Student: The target is the CRISPR-associated endoribonuclease Cas2 from Methanospirillum: MLAWILYDITEDKIRNKIAALCKDYGFVRYQKSVFCGETEDRILKILVSKISDVMLAAEEKEDSVLIFTVCDTCMKNRLEVGKKLDPDSFKIPRLIIIG

The starting minibinder is: SSEYYVRILVGLIRYMLDQGASYDEILAVLDALQRAYDDEYNRRRGGSPERQQALREAFASARRLVRGLKAAQ

A model of the two together, with the target as the first chain:
């Protein structure tokens, strides 16, 4: 499943830590504060826990992170203006499954 | 960029978990794979240091993920 991570973080150092966590978990940056990646519940749960720890340490009450999953049908029906999304760029390559 | 390699390694981790591998077995596989890539790089002439650094970073990311899973059980 694809998951989307959107964040609004005040302090640059904390924002960079959250971006680094997303990258460690196989997520790809889509926009300045937007990541997307193919994941599963057990992996996503740990990522959310790690993000929560970073944000609790920062103590910024106006900071936020929104995380949601999107089904294949919903992604297919998306509307786009400007830069086009390639959903395959966020997916796990399948060559390990074949070999 | 390490991004592509991290996605491949996450796929491998998910596959091994689905096959019933323990976290320690997965960490051992990641270590063996990283060693194999390091040995190949050191043996071949003209390898890309940037590619090798991206691989090293990706293995570090993958190990952090597996350690996170292990700590949460």
């Amino acid at each position: 499943m694809l998951a989307w991570i959107l964040y609004d973080i005040t302090e640059d150092k904390i924002r960079n830590k959250i971006a680094a966590l997303c990258k460690d978990y196989g997520f790809v940056r889509y926009q300045k504060s937007v990541f997307c990646g193919e994941t599963e519940d057990r992996i996503l749960k740990i990522l959310v826990s790690k993000i929560s720890d970073v944000m609790l340490a920062a103590e910024e009450k106006e900071d936020s992170v929104l995380i949601f999953t999107v089904c294949d049908t919903c992604m297919k029906n998306r509307l786009e203006v400007g830069k086009k999304l390639d959903p395959d760029s966020f997916k796990i390559p399948r060559l390990i499954i074949i070999g | 960029s390490s991004e592509y390699y991290v996605r491949i390694l996450v796929g491998l981790i998910r596959y091994m978990l689905d096959q019933g591998a323990s976290y320690d077995e997965i960490l051992a596989v990641l270590d063996a794979l990283q060693r194999a890539y390091d040995d190949e790089y050191n043996r071949r002439r003209g390898g890309s240091p940037e590619r090798q650094q991206a691989l090293r970073e990706a293995f570090a990311s993958a190990r952090r993920l597996v350690r996170g899973l292990k700590a949460a059980q």

Tutor: Every structure and effect on binding here is a model's prediction, with nothing measured in the lab.

Student: What happens with L12Q and L33R? Binder L12 rests against target I96, while L33 has no lasting target contact.

Tutor: The pair is expected to hurt badly. No reliable bound arrangement emerges, so neither swap can be singled out. The starting design remains the reference, our best so far.

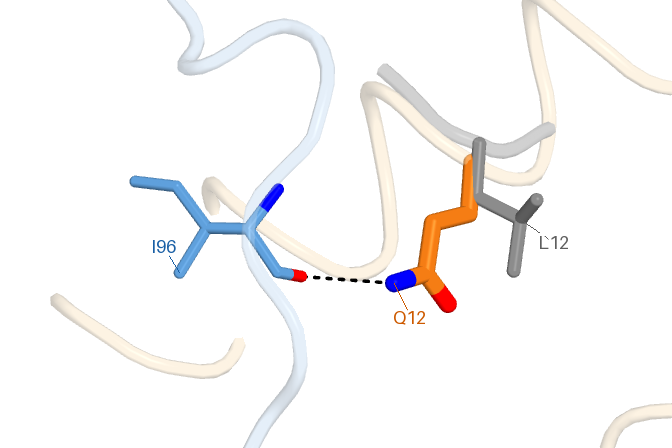
L12Q beside target I96, with old side chains gray, new ones orange and target residues blue. Throughout, dashed lines are the polar contacts of just the one model drawn; the text goes by what most predictions agree on, which may be fewer bonds.

Student: And V10M? The valine just brushes target Y25, G26, I43 and I92.

Tutor: That alone is expected to hurt greatly. The binder's placement becomes uncertain, perhaps because methionine is too long for the space.

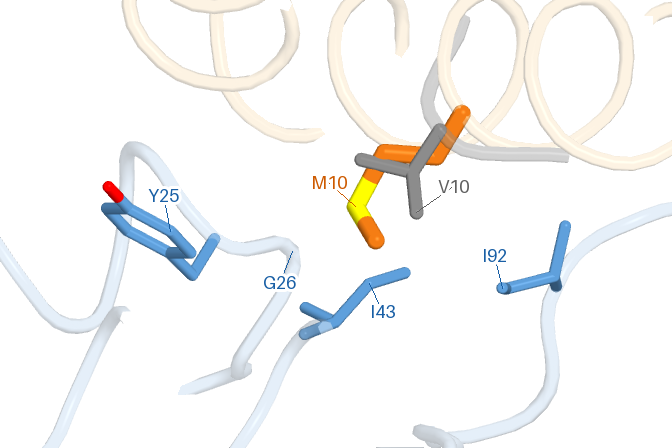
V10M with target Y25, G26, I43 and I92.

Student: What about Y15N, L33R and L69V? Of these, only L69 grazes the target, at R42 and I46.

Tutor: Together they are expected to hurt severely. With no dependable complex to inspect, the cause stays open.

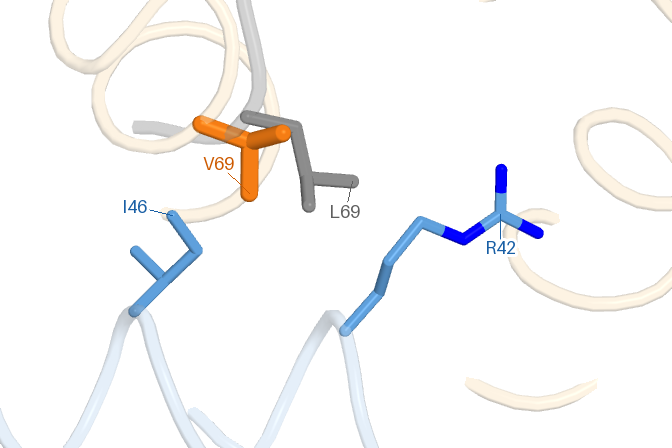
L69V with target R42 and I46.

Student: How about Y4F, I8P and R14D? Y4 lies against target P93, and I8 against P93 and I96. R14 forms salt bridges with target E38 and E40 and contacts I43 and I92.

Tutor: These are expected to hurt heavily, and no convincing complex forms. Proline may disrupt the first helix, and aspartate may repel the glutamates.

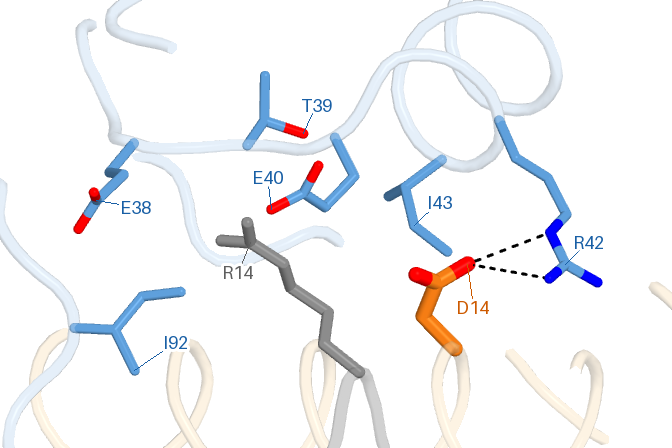
R14D with target E38, T39, E40, R42, I43 and I92.

Student: Suppose we combine L12Q, R14M and S61A? L12 meets target I96, R14 has those salt bridges, and S61 hydrogen-bonds to target D24.

Tutor: This design is expected to help, and becomes the reference. M14 nestles against target T39, E40, I43 and I92, Q12 skims L95 through I97, and A61 still touches D24. Binder E3 also gains a salt bridge to target K23. Methionine may suit the partly greasy patch better than arginine, though the swaps share the credit.

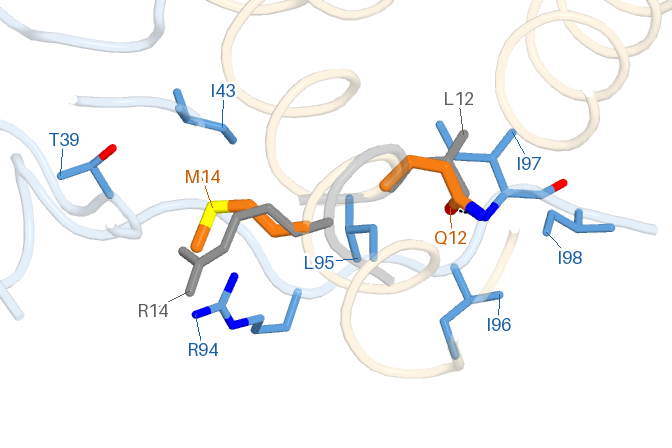
R14M and L12Q with target T39, I43 and R94 through I98.

Student: Then Q12M, L33K and L65R? Q12 skims that target loop, L33 grazes target I98, and L65 sits against target Y25 and I43.

Tutor: They are expected to hurt considerably. No trustworthy placement is found. Putting a charge into L65's hydrophobic contact is one plausible cause.

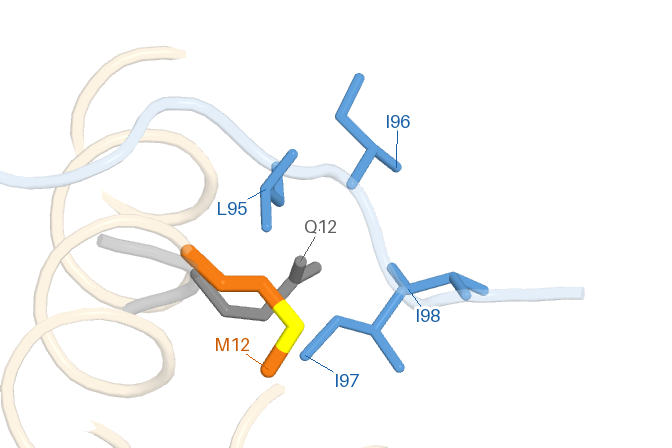
Q12M, laid onto the earlier design's pose, with target L95 through I98.

Student: What of L69I? In the reference, this third-helix leucine presses against target R42, I43 and I46.

Tutor: It is expected to hurt. Isoleucine keeps those partners, but binder I8 loses target L95. Branching near the backbone may fit less well here.

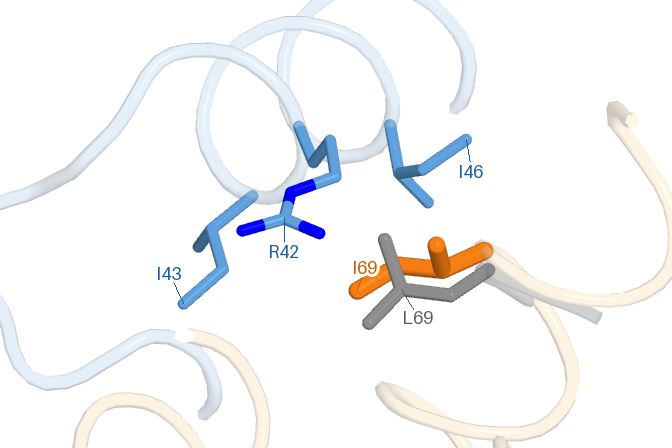
L69I with target R42, I43 and I46.

Student: And L69F, replacing that same leucine?

Tutor: Phenylalanine is expected to hurt much more. It keeps the same partners, but binder L65 loses target I43 and I8 loses L95. Binder D18 pairs with target R42 while nearing the like-charged E40. The ring probably shifts the fit, suggesting that shape matters as well as greasiness.

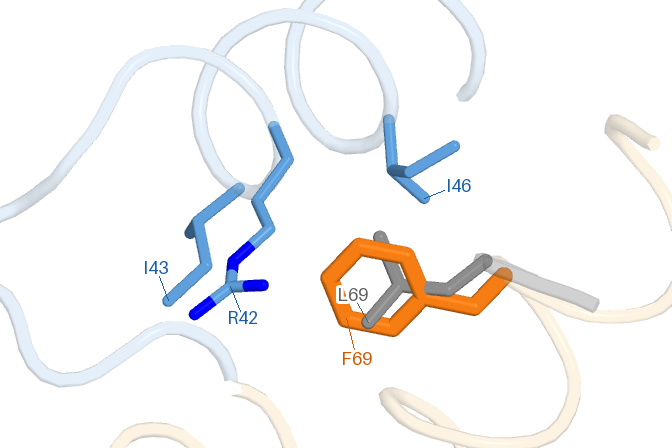
L69F with target R42, I43 and I46.

Student: What about Y15N alone? The tyrosine makes no consistent target contact.

Tutor: This swap is expected to help, giving a new reference. N15 hydrogen-bonds to target R94, while binder Q12 and Y37 bond to the backbone of target L95 and I98, respectively. A small polar side chain seems to let the target's tail settle against the binder.

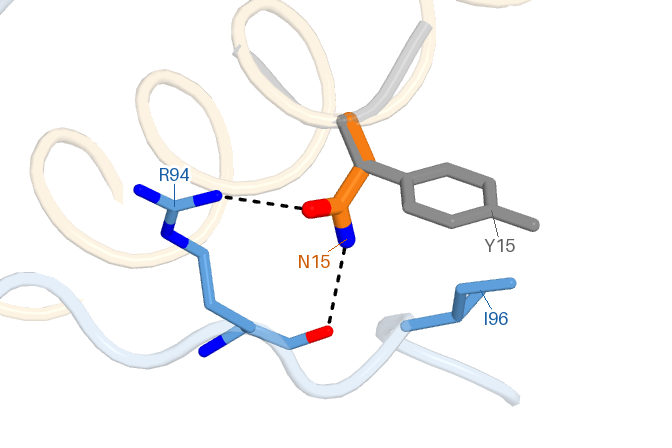
Y15N with target R94 and I96.

Student: How do R7Q and I8L fare? R7 touches target G26, V28 and P93 and hydrogen-bonds to the backbone of S89 and K91. I8 contacts target P93 and I97.

Tutor: They are expected to hurt. Q7 retains only G26, L8 only P93, and binder Y37 loses its bond to target I98. Glutamine probably lacks arginine's reach.

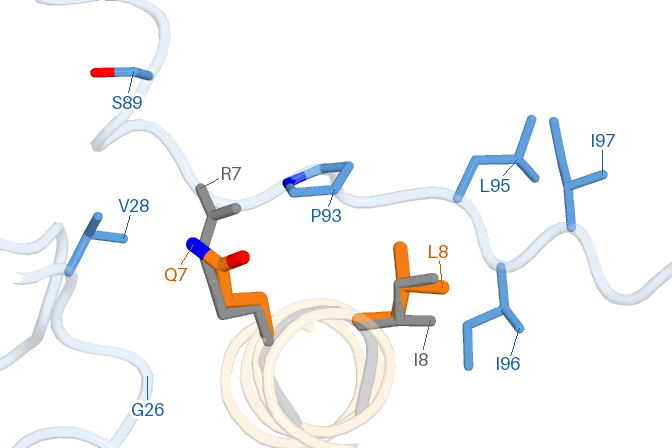
R7Q and I8L with target G26, V28, S89, P93 and L95 through I97.

Student: And L17M with L33R? L17 leans on target R42, and L33 has no regular partner on the target.

Tutor: The combination is expected to help, so it becomes the reference. M17 keeps R42, and R33 makes no stable contact. Binder Y5 and L9 gain target I98, and I8 gains I96, although Q12 loses its backbone bond. The benefit may be indirect. L33R also appeared in two poor designs, so its effect seems to depend on its companions.

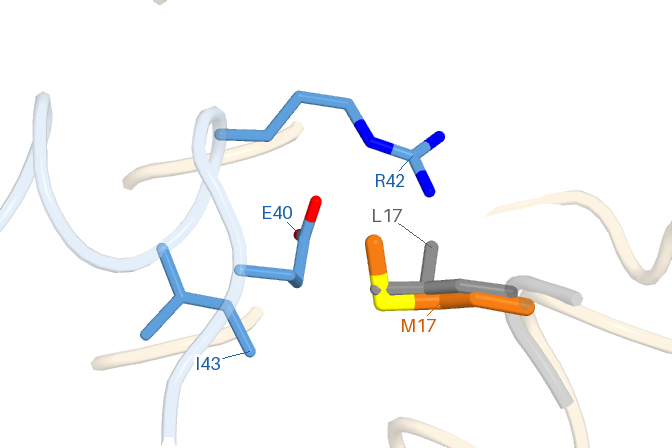
L17M with target E40, R42 and I43.

Student: What about V10A and Y23F? Binder V10 now rests on target I92, and Y23 lightly touches target R42.

Tutor: This pair is expected to hurt substantially. A10 still meets I92, F23 has no lasting contact, and binder L69 loses target I46. Considering V10M too, valine may be the best-fitting size, but Y23F could contribute.

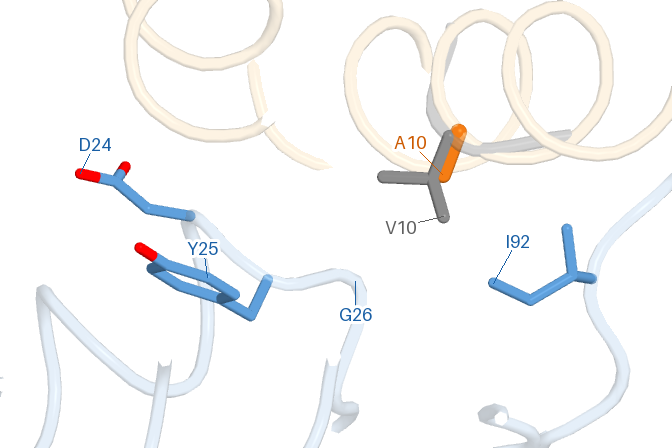
V10A with target D24, Y25, G26 and I92.

Student: Take Q12A, M17Q and Y23F. Q12 brushes target I96, M17 lies against target R42, and Y23 grazes it.

Tutor: That set is expected to hurt badly. The binder finds no credible position. Both designs containing Y23F do poorly, but neither isolates it.

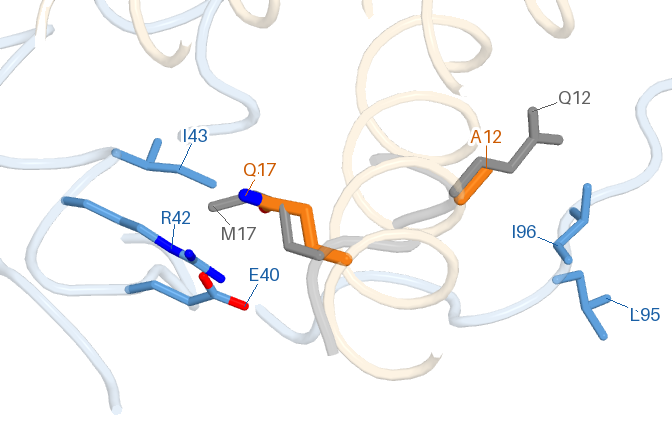
M17Q and Q12A with target E40, R42, I43, L95 and I96.

Student: And R7Q by itself? R7 contacts target G26, V28, I92 and P93, with backbone bonds to S89 and K91.

Tutor: On its own it is expected to hurt greatly. Q7 loses P93 and the K91 bond, binder M14 loses target I92, and N15 loses a hydrogen bond to target R94. Arginine apparently anchors this loop for its neighbors too.

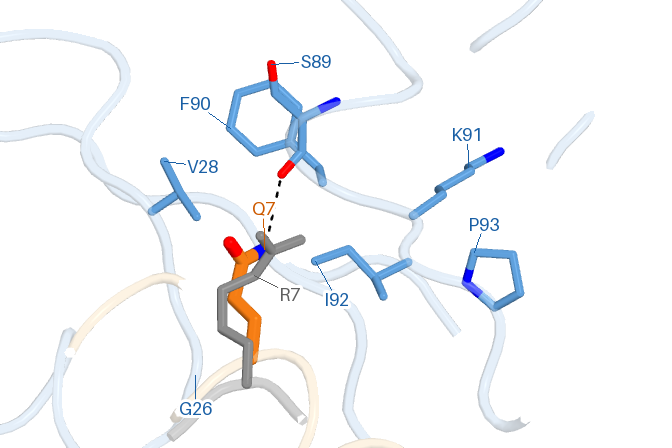
R7Q with target G26, V28 and S89 through P93.

Student: What do I8L, N15Y and G68S do? I8 touches target I96 and I98, N15 bonds to target R94's side chain and backbone, and G68 grazes target I46.

Tutor: They are expected to hurt sharply. L8 trades I96 for P93, Y15 only brushes R94, and S68 skims Y25, I46 and K50. Losing asparagine's hydrogen bonds is a likely contributor, given the earlier Y15N result.

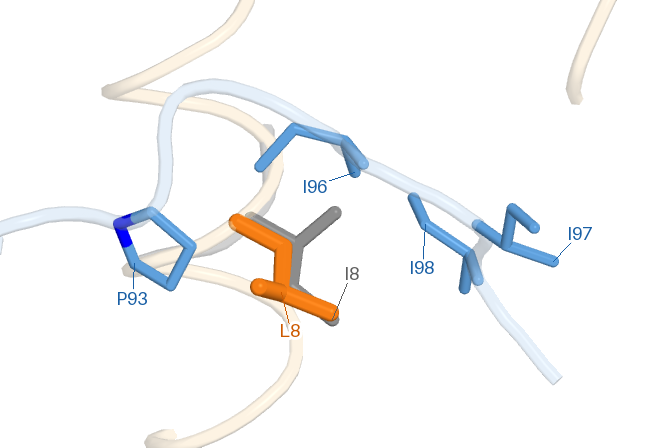
I8L with target P93 and I96 through I98.

Student: How about E3R, M17L and R51M? E3 pairs with target K23, M17 meets target R42, and R51 bonds to target G99's backbone.

Tutor: These are expected to hurt. L17 keeps R42, but R3 and M51 hold no target contact, and binder Y37 loses target I98. New contacts with target I97 and G99 apparently fail to compensate for the lost polar links.

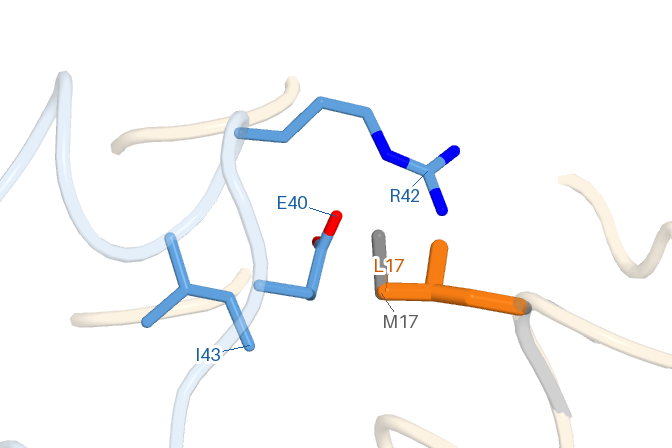
M17L with target E40, R42 and I43.

Student: Which design is best overall?

Tutor: The one carrying L12Q, R14M, Y15N, L17M, L33R and S61A. It is predicted to be far better than the start, with a confidently modelled interface: SSEYYVRILVGQIMNMMDQGASYDEILAVLDARQRAYDDEYNRRRGGSPERQQALREAFAAARRLVRGLKAAQ

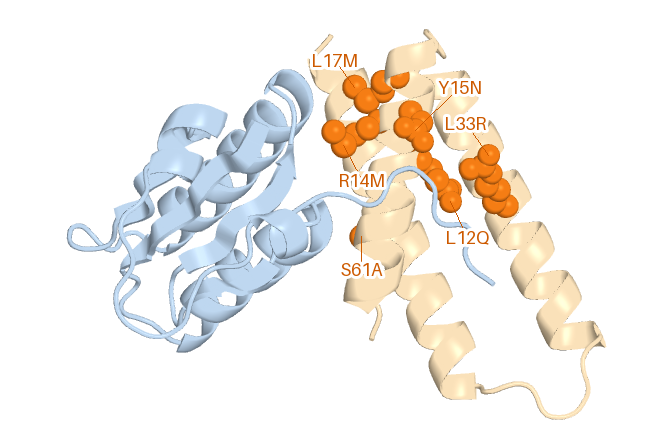
The final complex, with the target pale blue, the binder pale orange and side chains that differ from the start as orange spheres.

Student: What does this target want from a binder?

Tutor: The predictions favor a first helix that grips the target's tail. Long R7 reaches the backbone of target S89 and K91, compact V10 meets I92, and small polar N15 bonds to R94. Binder Y5, I8, L9, Y37 and L55 give target I98 a hydrophobic bed.

Around target R42, I43 and I46, they favor nonpolar side chains: binder M14, M17, L65 and L69. Binder E3, D18 and R64 supply opposite charges for target K23, R94 and D24, respectively.

They argue against shortening R7, enlarging V10, restoring tyrosine at 15, or replacing L69 with isoleucine or phenylalanine. Proline in the first helix, an acid at 14 and a charge at 65 also look risky, though those appear only alongside other swaps.